Designing a nanobody against a DUF6922 protein

The target is a DUF6922 domain-containing protein from Cytophagales, or possibly one domain of it. Its site spans helices and loops, mixing hydrophobic and charged side chains.

Target sequence: MMLKLRRPLFWDIKESDIEKVIAESPEWVIPRVFDYGTLADIREVINLYGEEKTKEMLSRNKMKPLVRSMAYLFLQFDPEKRYAS

Starting nanobody: QVQLAESGGGLVQPGGSLRLSCSASGGSSRLLLMGWYRQAPGKQRELVASIIDLYGPETNYADSVKGRFTISRDNVEKRVYLEMNNLKPEDTAVYYCNAATRYEEYWGQGTQVTVSS

Computed backbone of the complex, before any changes:
Amino acid sequence: MMLKLRRPLFWDIKESDIEKVIAESPEWVIPRVFDYGTLADIREVINLYGEEKTKEMLSRNKMKPLVRSMAYLFLQFDPEKRYAS
Amino acid sequence: QVQLAESGGGLVQPGGSLRLSCSASGGSSRLLLMGWYRQAPGKQRELVASIIDLYGPETNYADSVKGRFTISRDNVEKRVYLEMNNLKPEDTAVYYCNAATRYEEYWGQGTQVTVSS
């Protein structure tokens, strides 16, 4: 089985479910990768879902501080105006 | 609660150098991201440099400072440094230290850097 994202990012997901979670749950996957992924993982998740989908999913819930910083650095996405104010 | 304190600002001539330091005190959580922002009079605050240490240190710089500024970090003493060389009048600003854990974000009060003859 060839996963589109690195298996260590899914430490709490049954291995047989990982591919389904990636396909069906971007609202869970995207914030996870921004919080726990390497910078390469963040680039890969943006490539996988696209920039606009990534911003949409990140905006559904309050972002944790590290996620906010990564969203600013990778996407220039700063909806709470914390960095370029 | 983590408290950030900047030091090392001052007045310097064009072409000169300064080293900014930011120390973090309080709190027990590891700081995963530390960095420097600056704000010149009448301008928006902008990123200068950041260092992210999740799986080893990685650095980012604003284009305007690449090759002149170096960010570095001392995790043992919870400090971040900004070594600024070949300073220009355009670098005049208040420089702010920024730091984050996964759950909290902190800003310093700022230190003034003035580059003038």

Numbering runs sequentially along each chain, without an antibody scheme. Initially, the binder's CDR loops meet the target around Asp35, Leu39, Leu66 and Met70, while its framework reaches Tyr72 and Tyr83. All structures here are predictions, and each binding outcome is computed from them rather than measured. Swaps always alter the binder, starting from the parent sequence, the best design so far.

1. Problem: What follows from Ser50 to Asn in CDR2 and Tyr103 to Asp in CDR3? Solution: The modelled interaction gets stronger, and both swaps are kept. Position 103 trades packing against target Lys64 for a salt bridge, a plausible source of the gain. Position 50 still only grazes target Leu73, while binder Gln44 and Asn60 gain contacts with target Ala84 and Leu73, respectively.

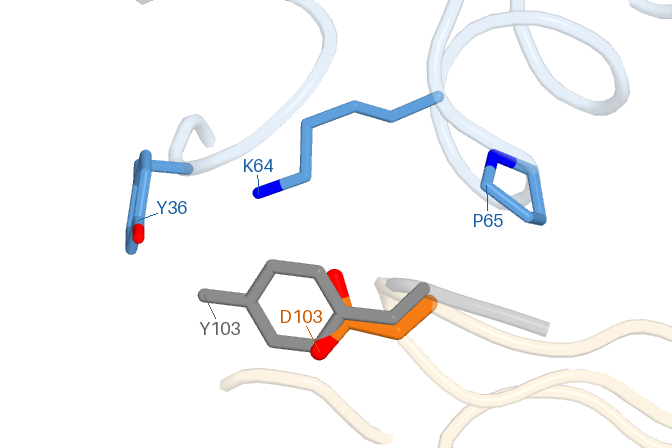
Tyr103 (gray) to Asp (orange), with target Tyr36, Lys64 and Pro65 in blue. Each close-up shows one of several predicted models, with close polar atoms joined by dashes; the text follows the consensus of the predictions, so the two can differ.

2. Problem: How does CDR3 respond to Arg102 to Tyr and Asp103 to Gly? Solution: Predicted binding gets far weaker. The old residues form salt bridges with target Asp35 and Lys64, respectively. Neutral replacements cannot do so, although this design has no reliable pose to inspect.

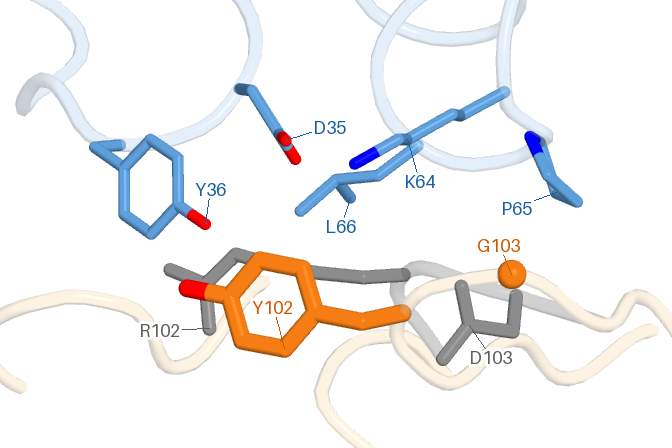
Arg102 to Tyr and Asp103 to Gly, with target Asp35 and Lys64.

3. Problem: What about Asn50 to Val with Glu105 to Pro? Solution: The modelled interaction weakens sharply, leaving the binder's placement uncertain. In CDR3, Glu105 pairs with target Arg68 and Arg82 and hydrogen-bonds to Tyr83. Proline lacks that carboxylate and restricts the backbone, which probably matters more than changing the peripheral Asn50.

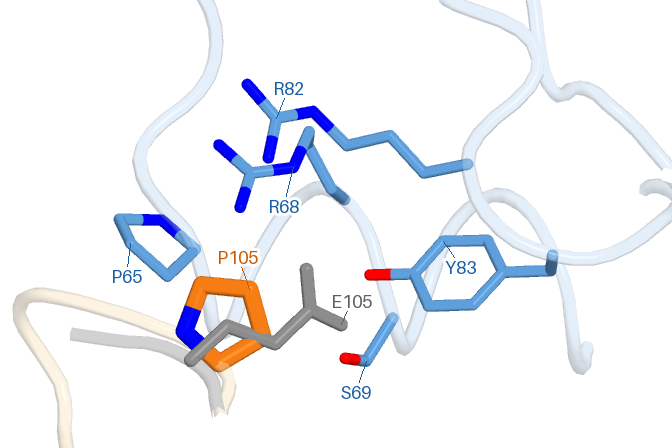
Glu105 to Pro, overlaid on the parent's pose, with target Arg68, Arg82 and Tyr83.

4. Problem: What do Ile52 to Val and Glu104 to Val do? Solution: They make the modelled interaction weaker. In CDR2, the shorter Val52 keeps target Met70 but loses Leu39. Position 104 only brushes target Pro65 either way, though removing its charge could also matter.

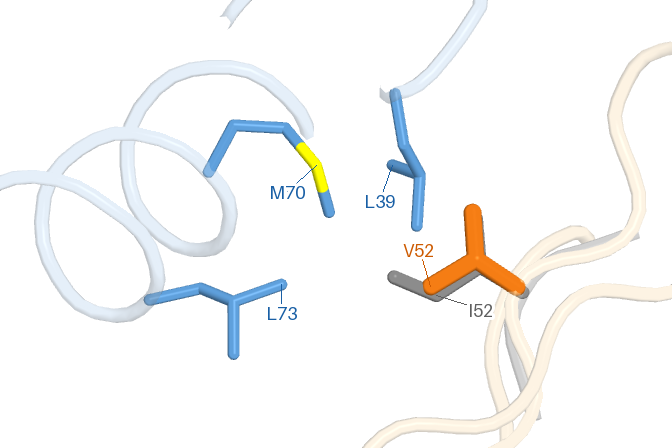
Ile52 to Val, with target Leu39, Met70 and Leu73.

5. Problem: How does a design with Tyr55 to Asn and Thr101 to Asp fare? Solution: Its computed interaction is much weaker. CDR2 position 55 retains target Thr38 but loses its packing and hydrogen bond with Tyr36. Binder Leu54 shifts from target Leu66 to Thr38, and binder Arg102 also leaves Leu66. A charge at CDR3 position 101 may suit the target's nonpolar Pro65 and Leu66 poorly.

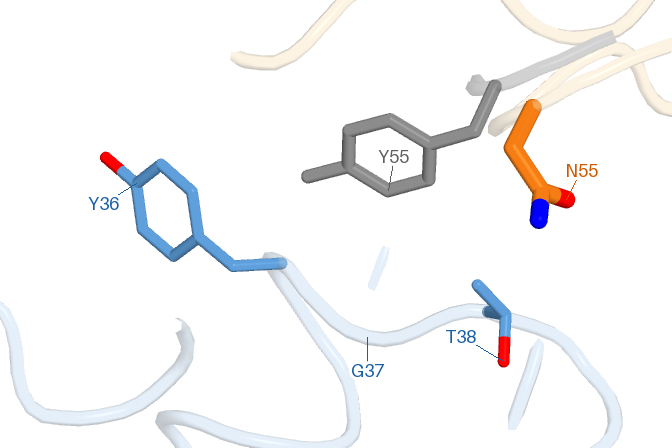
Tyr55 to Asn, with target Tyr36, Gly37 and Thr38.

6. Problem: What comes of Leu32 to Gly in CDR1 with Tyr55 to Ile? Solution: Predicted binding weakens greatly, and no dependable pose emerges. Isoleucine cannot reproduce tyrosine's hydrogen bond to the target Tyr36 backbone. Leu32 hardly meets target Leu66, but glycine might loosen its loop.

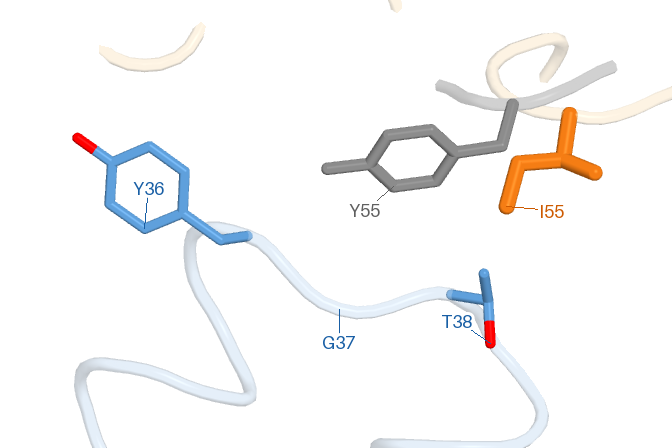
Tyr55 to Ile, with target Tyr36, Gly37 and Thr38.

7. Problem: What happens with Leu54 to Phe and Arg102 to Tyr? Solution: The modelled interaction gets far weaker. Both old residues rest against target Leu66, and Arg102 also pairs with target Asp35. Lost charge or crowding by the rings could be responsible, but the new contacts are uncertain.

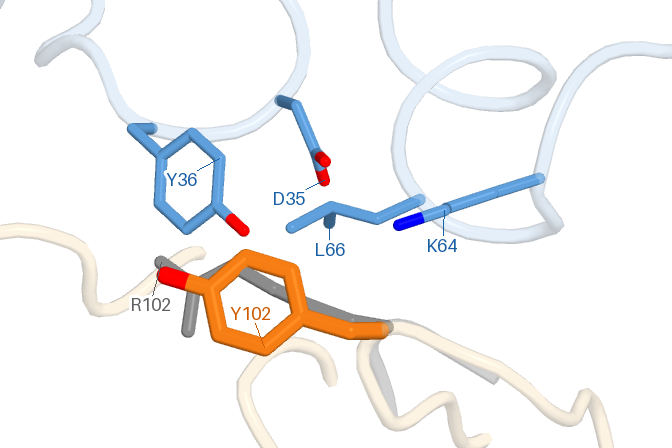
Arg102 to Tyr, with target Asp35, Tyr36 and Leu66.

8. Problem: How does CDR2 take Ile52 to Ser and Leu54 to Lys? Solution: A much weaker interaction is predicted, without a trustworthy pose. The parent residues cover target Leu39, Met70 and Leu66, a hydrophobic patch that a small hydroxyl and a charged amine probably match poorly.

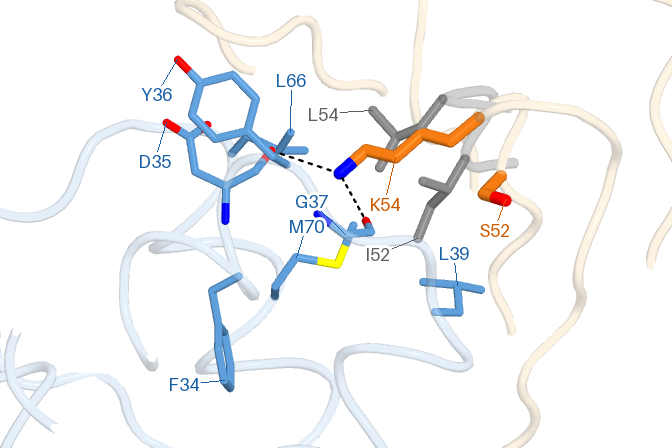
Ile52 to Ser and Leu54 to Lys, with target Leu39, Leu66 and Met70.

9. Problem: What results from Leu32 to His, Leu33 to Tyr and Ile52 to Leu? Solution: Modelled binding becomes far weaker. The CDR1 leucines lie by target Leu66, and Ile52 contacts target Leu39 and Met70. Polar rings and different branching may spoil that fit, though the structure is too uncertain to tell.

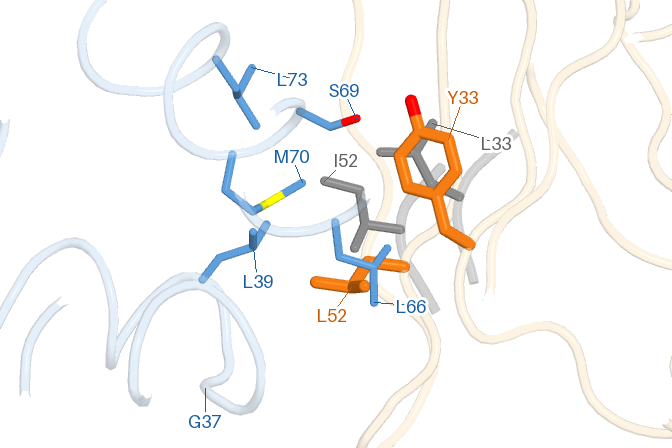
Ile52 to Leu and Leu33 to Tyr, with target Leu39, Leu66 and Met70.

10. Problem: What about Ile52 to Val with Tyr55 to Gly? Solution: The modelled interaction strengthens, making this the parent sequence. Val52 reaches both target Leu39 and Met70 here. Gly55 gives up target Tyr36, but binder Leu54 gains packing on target Thr38 and a backbone hydrogen bond with Leu39. Binder Arg45 adds a backbone bond with target Ser85. Glycine may let CDR2 settle closer, though neither swap is tested alone.

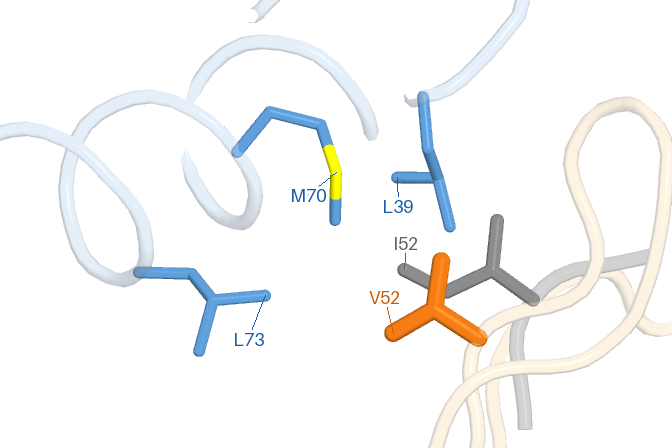
Ile52 to Val, with target Leu39, Met70 and Leu73.

11. Problem: Where do Leu32 to Ala and Glu58 to Leu lead? Solution: The predicted interaction gets weaker. Ala32 now sits against target Leu66, and binder Asn50 replaces Asn60 against target Leu73. In CDR2, Leu58 keeps target Leu39 but loses glutamate's salt bridge to Arg43, the likeliest cost.

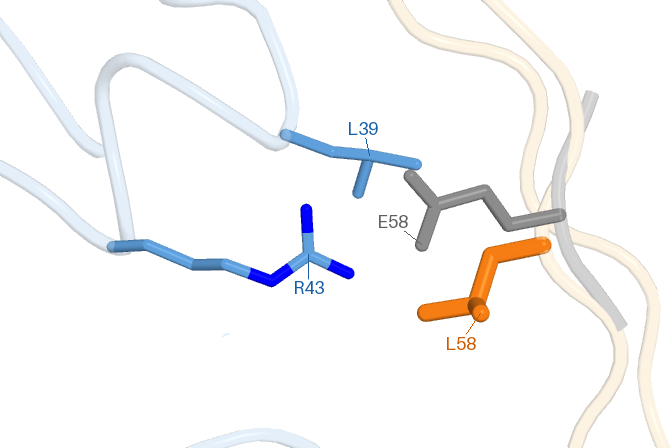
Glu58 to Leu, with target Leu39 and Arg43.

12. Problem: What do Leu33 to Gln and Leu54 to Gln bring? Solution: The modelled interaction is far weaker. Gln33 hydrogen-bonds to target Ser69, and Gln54 to the target Gly37 backbone. However, position 54 loses target Thr38, Leu39 and Met70, and binder Arg45 loses its backbone bond to target Ser85. The new polar contacts apparently cannot repay those losses.

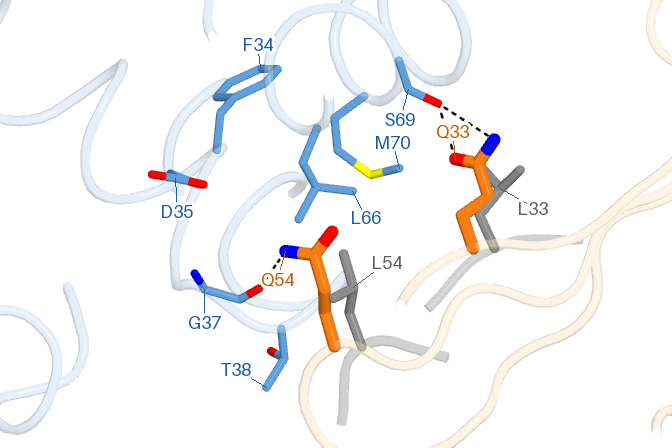
Leu33 to Gln and Leu54 to Gln, with target Gly37, Leu66 and Ser69.

13. Problem: How do Leu54 to Glu, Gly55 to Phe and Glu105 to Phe combine? Solution: Computed binding weakens steeply, with no reliable placement. Judging from the parent, the swaps put charge on the hydrophobic patch, add bulk beside it and remove the salt bridge to target Arg68. Any of these could contribute.

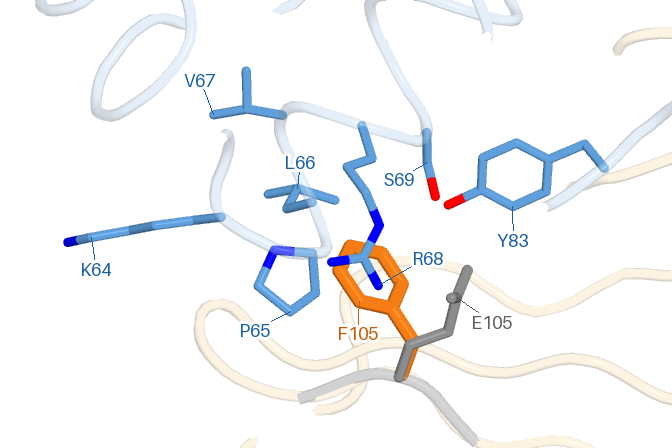
Glu105 to Phe, overlaid on the parent's pose, with target Pro65, Arg68 and Tyr83.

14. Problem: What follows from Leu32 to Ala, Thr101 to Ser and Glu104 to Asp? Solution: A stronger interaction is modelled, and all three swaps carry forward. Ala32 packs against target Leu66, which leucine only grazes. Ser101 and Asp104 stay marginal near target Pro65. Smaller side chains may ease the fit, but the contacts explain little more.

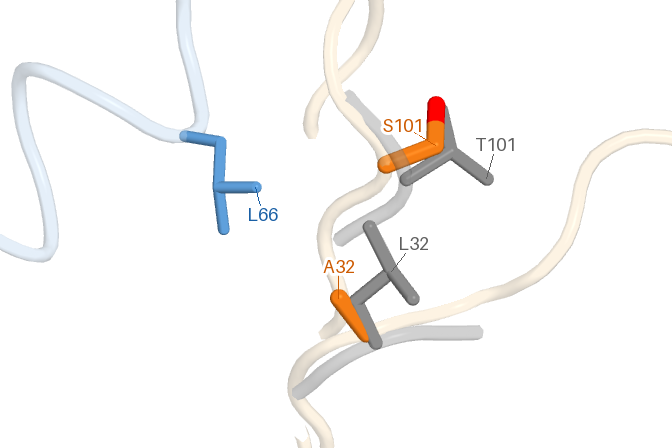
Thr101 to Ser and Leu32 to Ala, with target Leu66.

15. Problem: What happens with Val52 to Leu, Gly56 to Asp and Asp103 to Leu? Solution: Predicted binding gets much weaker, and the pose is doubtful. Leu103 cannot keep the salt bridge to target Lys64, while the larger CDR2 residues may disturb the fit around target Leu39 and Met70.

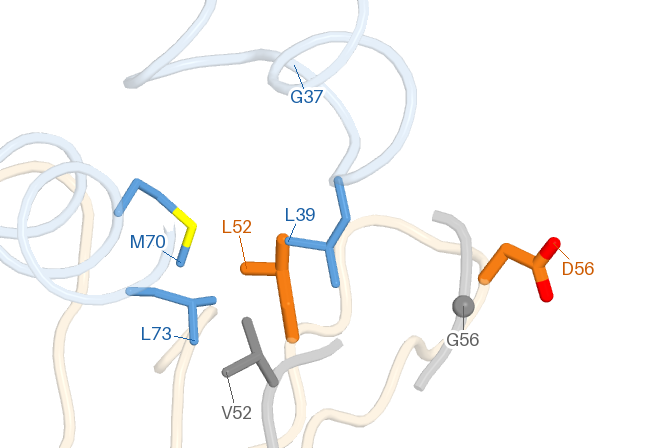
Val52 to Leu and Gly56 to Asp, with target Leu39 and Met70.

16. Problem: How does Glu58 to Leu fare alongside Ala100 to Val in CDR3? Solution: The modelled interaction weakens. Val100 gains packing on target Pro65 and Leu66, but the bridge to target Arg43 disappears. Binder Leu54 also loses target Leu66, and binder Glu105 loses target Tyr83, suggesting that valine displaces its neighbours.

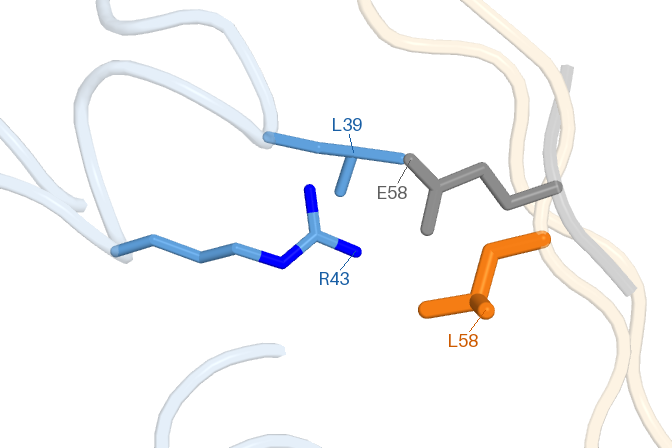
Glu58 to Leu, with target Leu39 and Arg43.

17. Problem: What if Asn50 to Ser accompanies Glu58 to Leu and Ala100 to Val? Solution: Predicted binding is weaker than for the parent sequence. Ser50, like asparagine, merely skims target Leu73. Val100 again meets target Pro65 and Leu66 while the Arg43 bridge goes. Binder Leu54 loses target Leu66 and Met70, and binder Glu105 loses its hydrogen bond to target Tyr83.

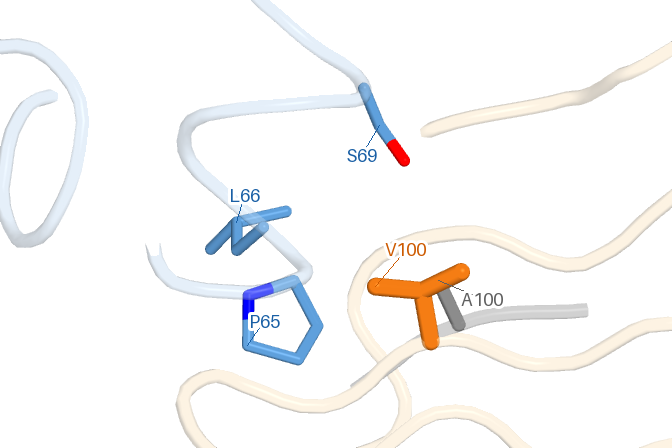
Ala100 to Val, with target Pro65, Leu66 and Ser69.

18. Problem: What comes of Leu33 to Gln, Glu58 to Arg and Ser101 to Lys? Solution: The modelled interaction gets far weaker, with no convincing pose. Arg58 would bring a like charge toward glutamate's former partner, target Arg43. The other swaps put long polar side chains at light contacts near target Leu66, possibly compounding the mismatch.

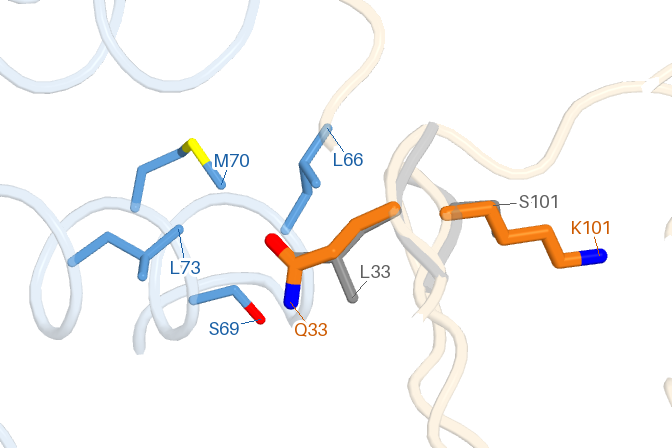
Leu33 to Gln and Ser101 to Lys, overlaid on the parent's pose, with target Leu66, Ser69 and Met70.

Design 14 is the best overall, with a modelled interaction far stronger than the starting nanobody's and a confidently predicted interface. It carries Ala32, Asn50, Val52, Gly55, Ser101, Asp103 and Asp104.

Final sequence: QVQLAESGGGLVQPGGSLRLSCSASGGSSRLALMGWYRQAPGKQRELVANIVDLGGPETNYADSVKGRFTISRDNVEKRVYLEMNNLKPEDTAVYYCNAASRDDEYWGQGTQVTVSS

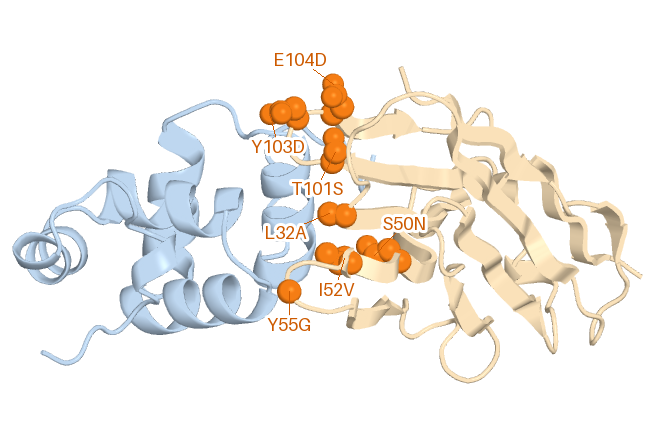
The final complex, with the target pale blue, the binder pale orange and side chains that differ from the start as orange spheres.

For this target, the predictions favor a hydrophobic centre ringed by complementary charges. Binder Ala32, Val52 and Leu54 supply modest aliphatic side chains against target Leu39, Leu66 and Met70, with glycine alongside at 55. Around them, binder Glu58, Asp103 and Glu105 pair with target Arg43, Lys64 and Arg68, respectively, and binder Arg102 pairs with target Asp35. The framework's aromatic Tyr37 and Trp107 rest on target Tyr83, and its Arg45 hydrogen-bonds to the target Arg82 backbone.

Because the swaps come in groups, individual preferences remain inferences. Still, the predictions favor avoiding designs that remove those salt bridges, make position 54 polar or aromatic, put leucine or serine at 52, or add bulk or charge at 100 and 101.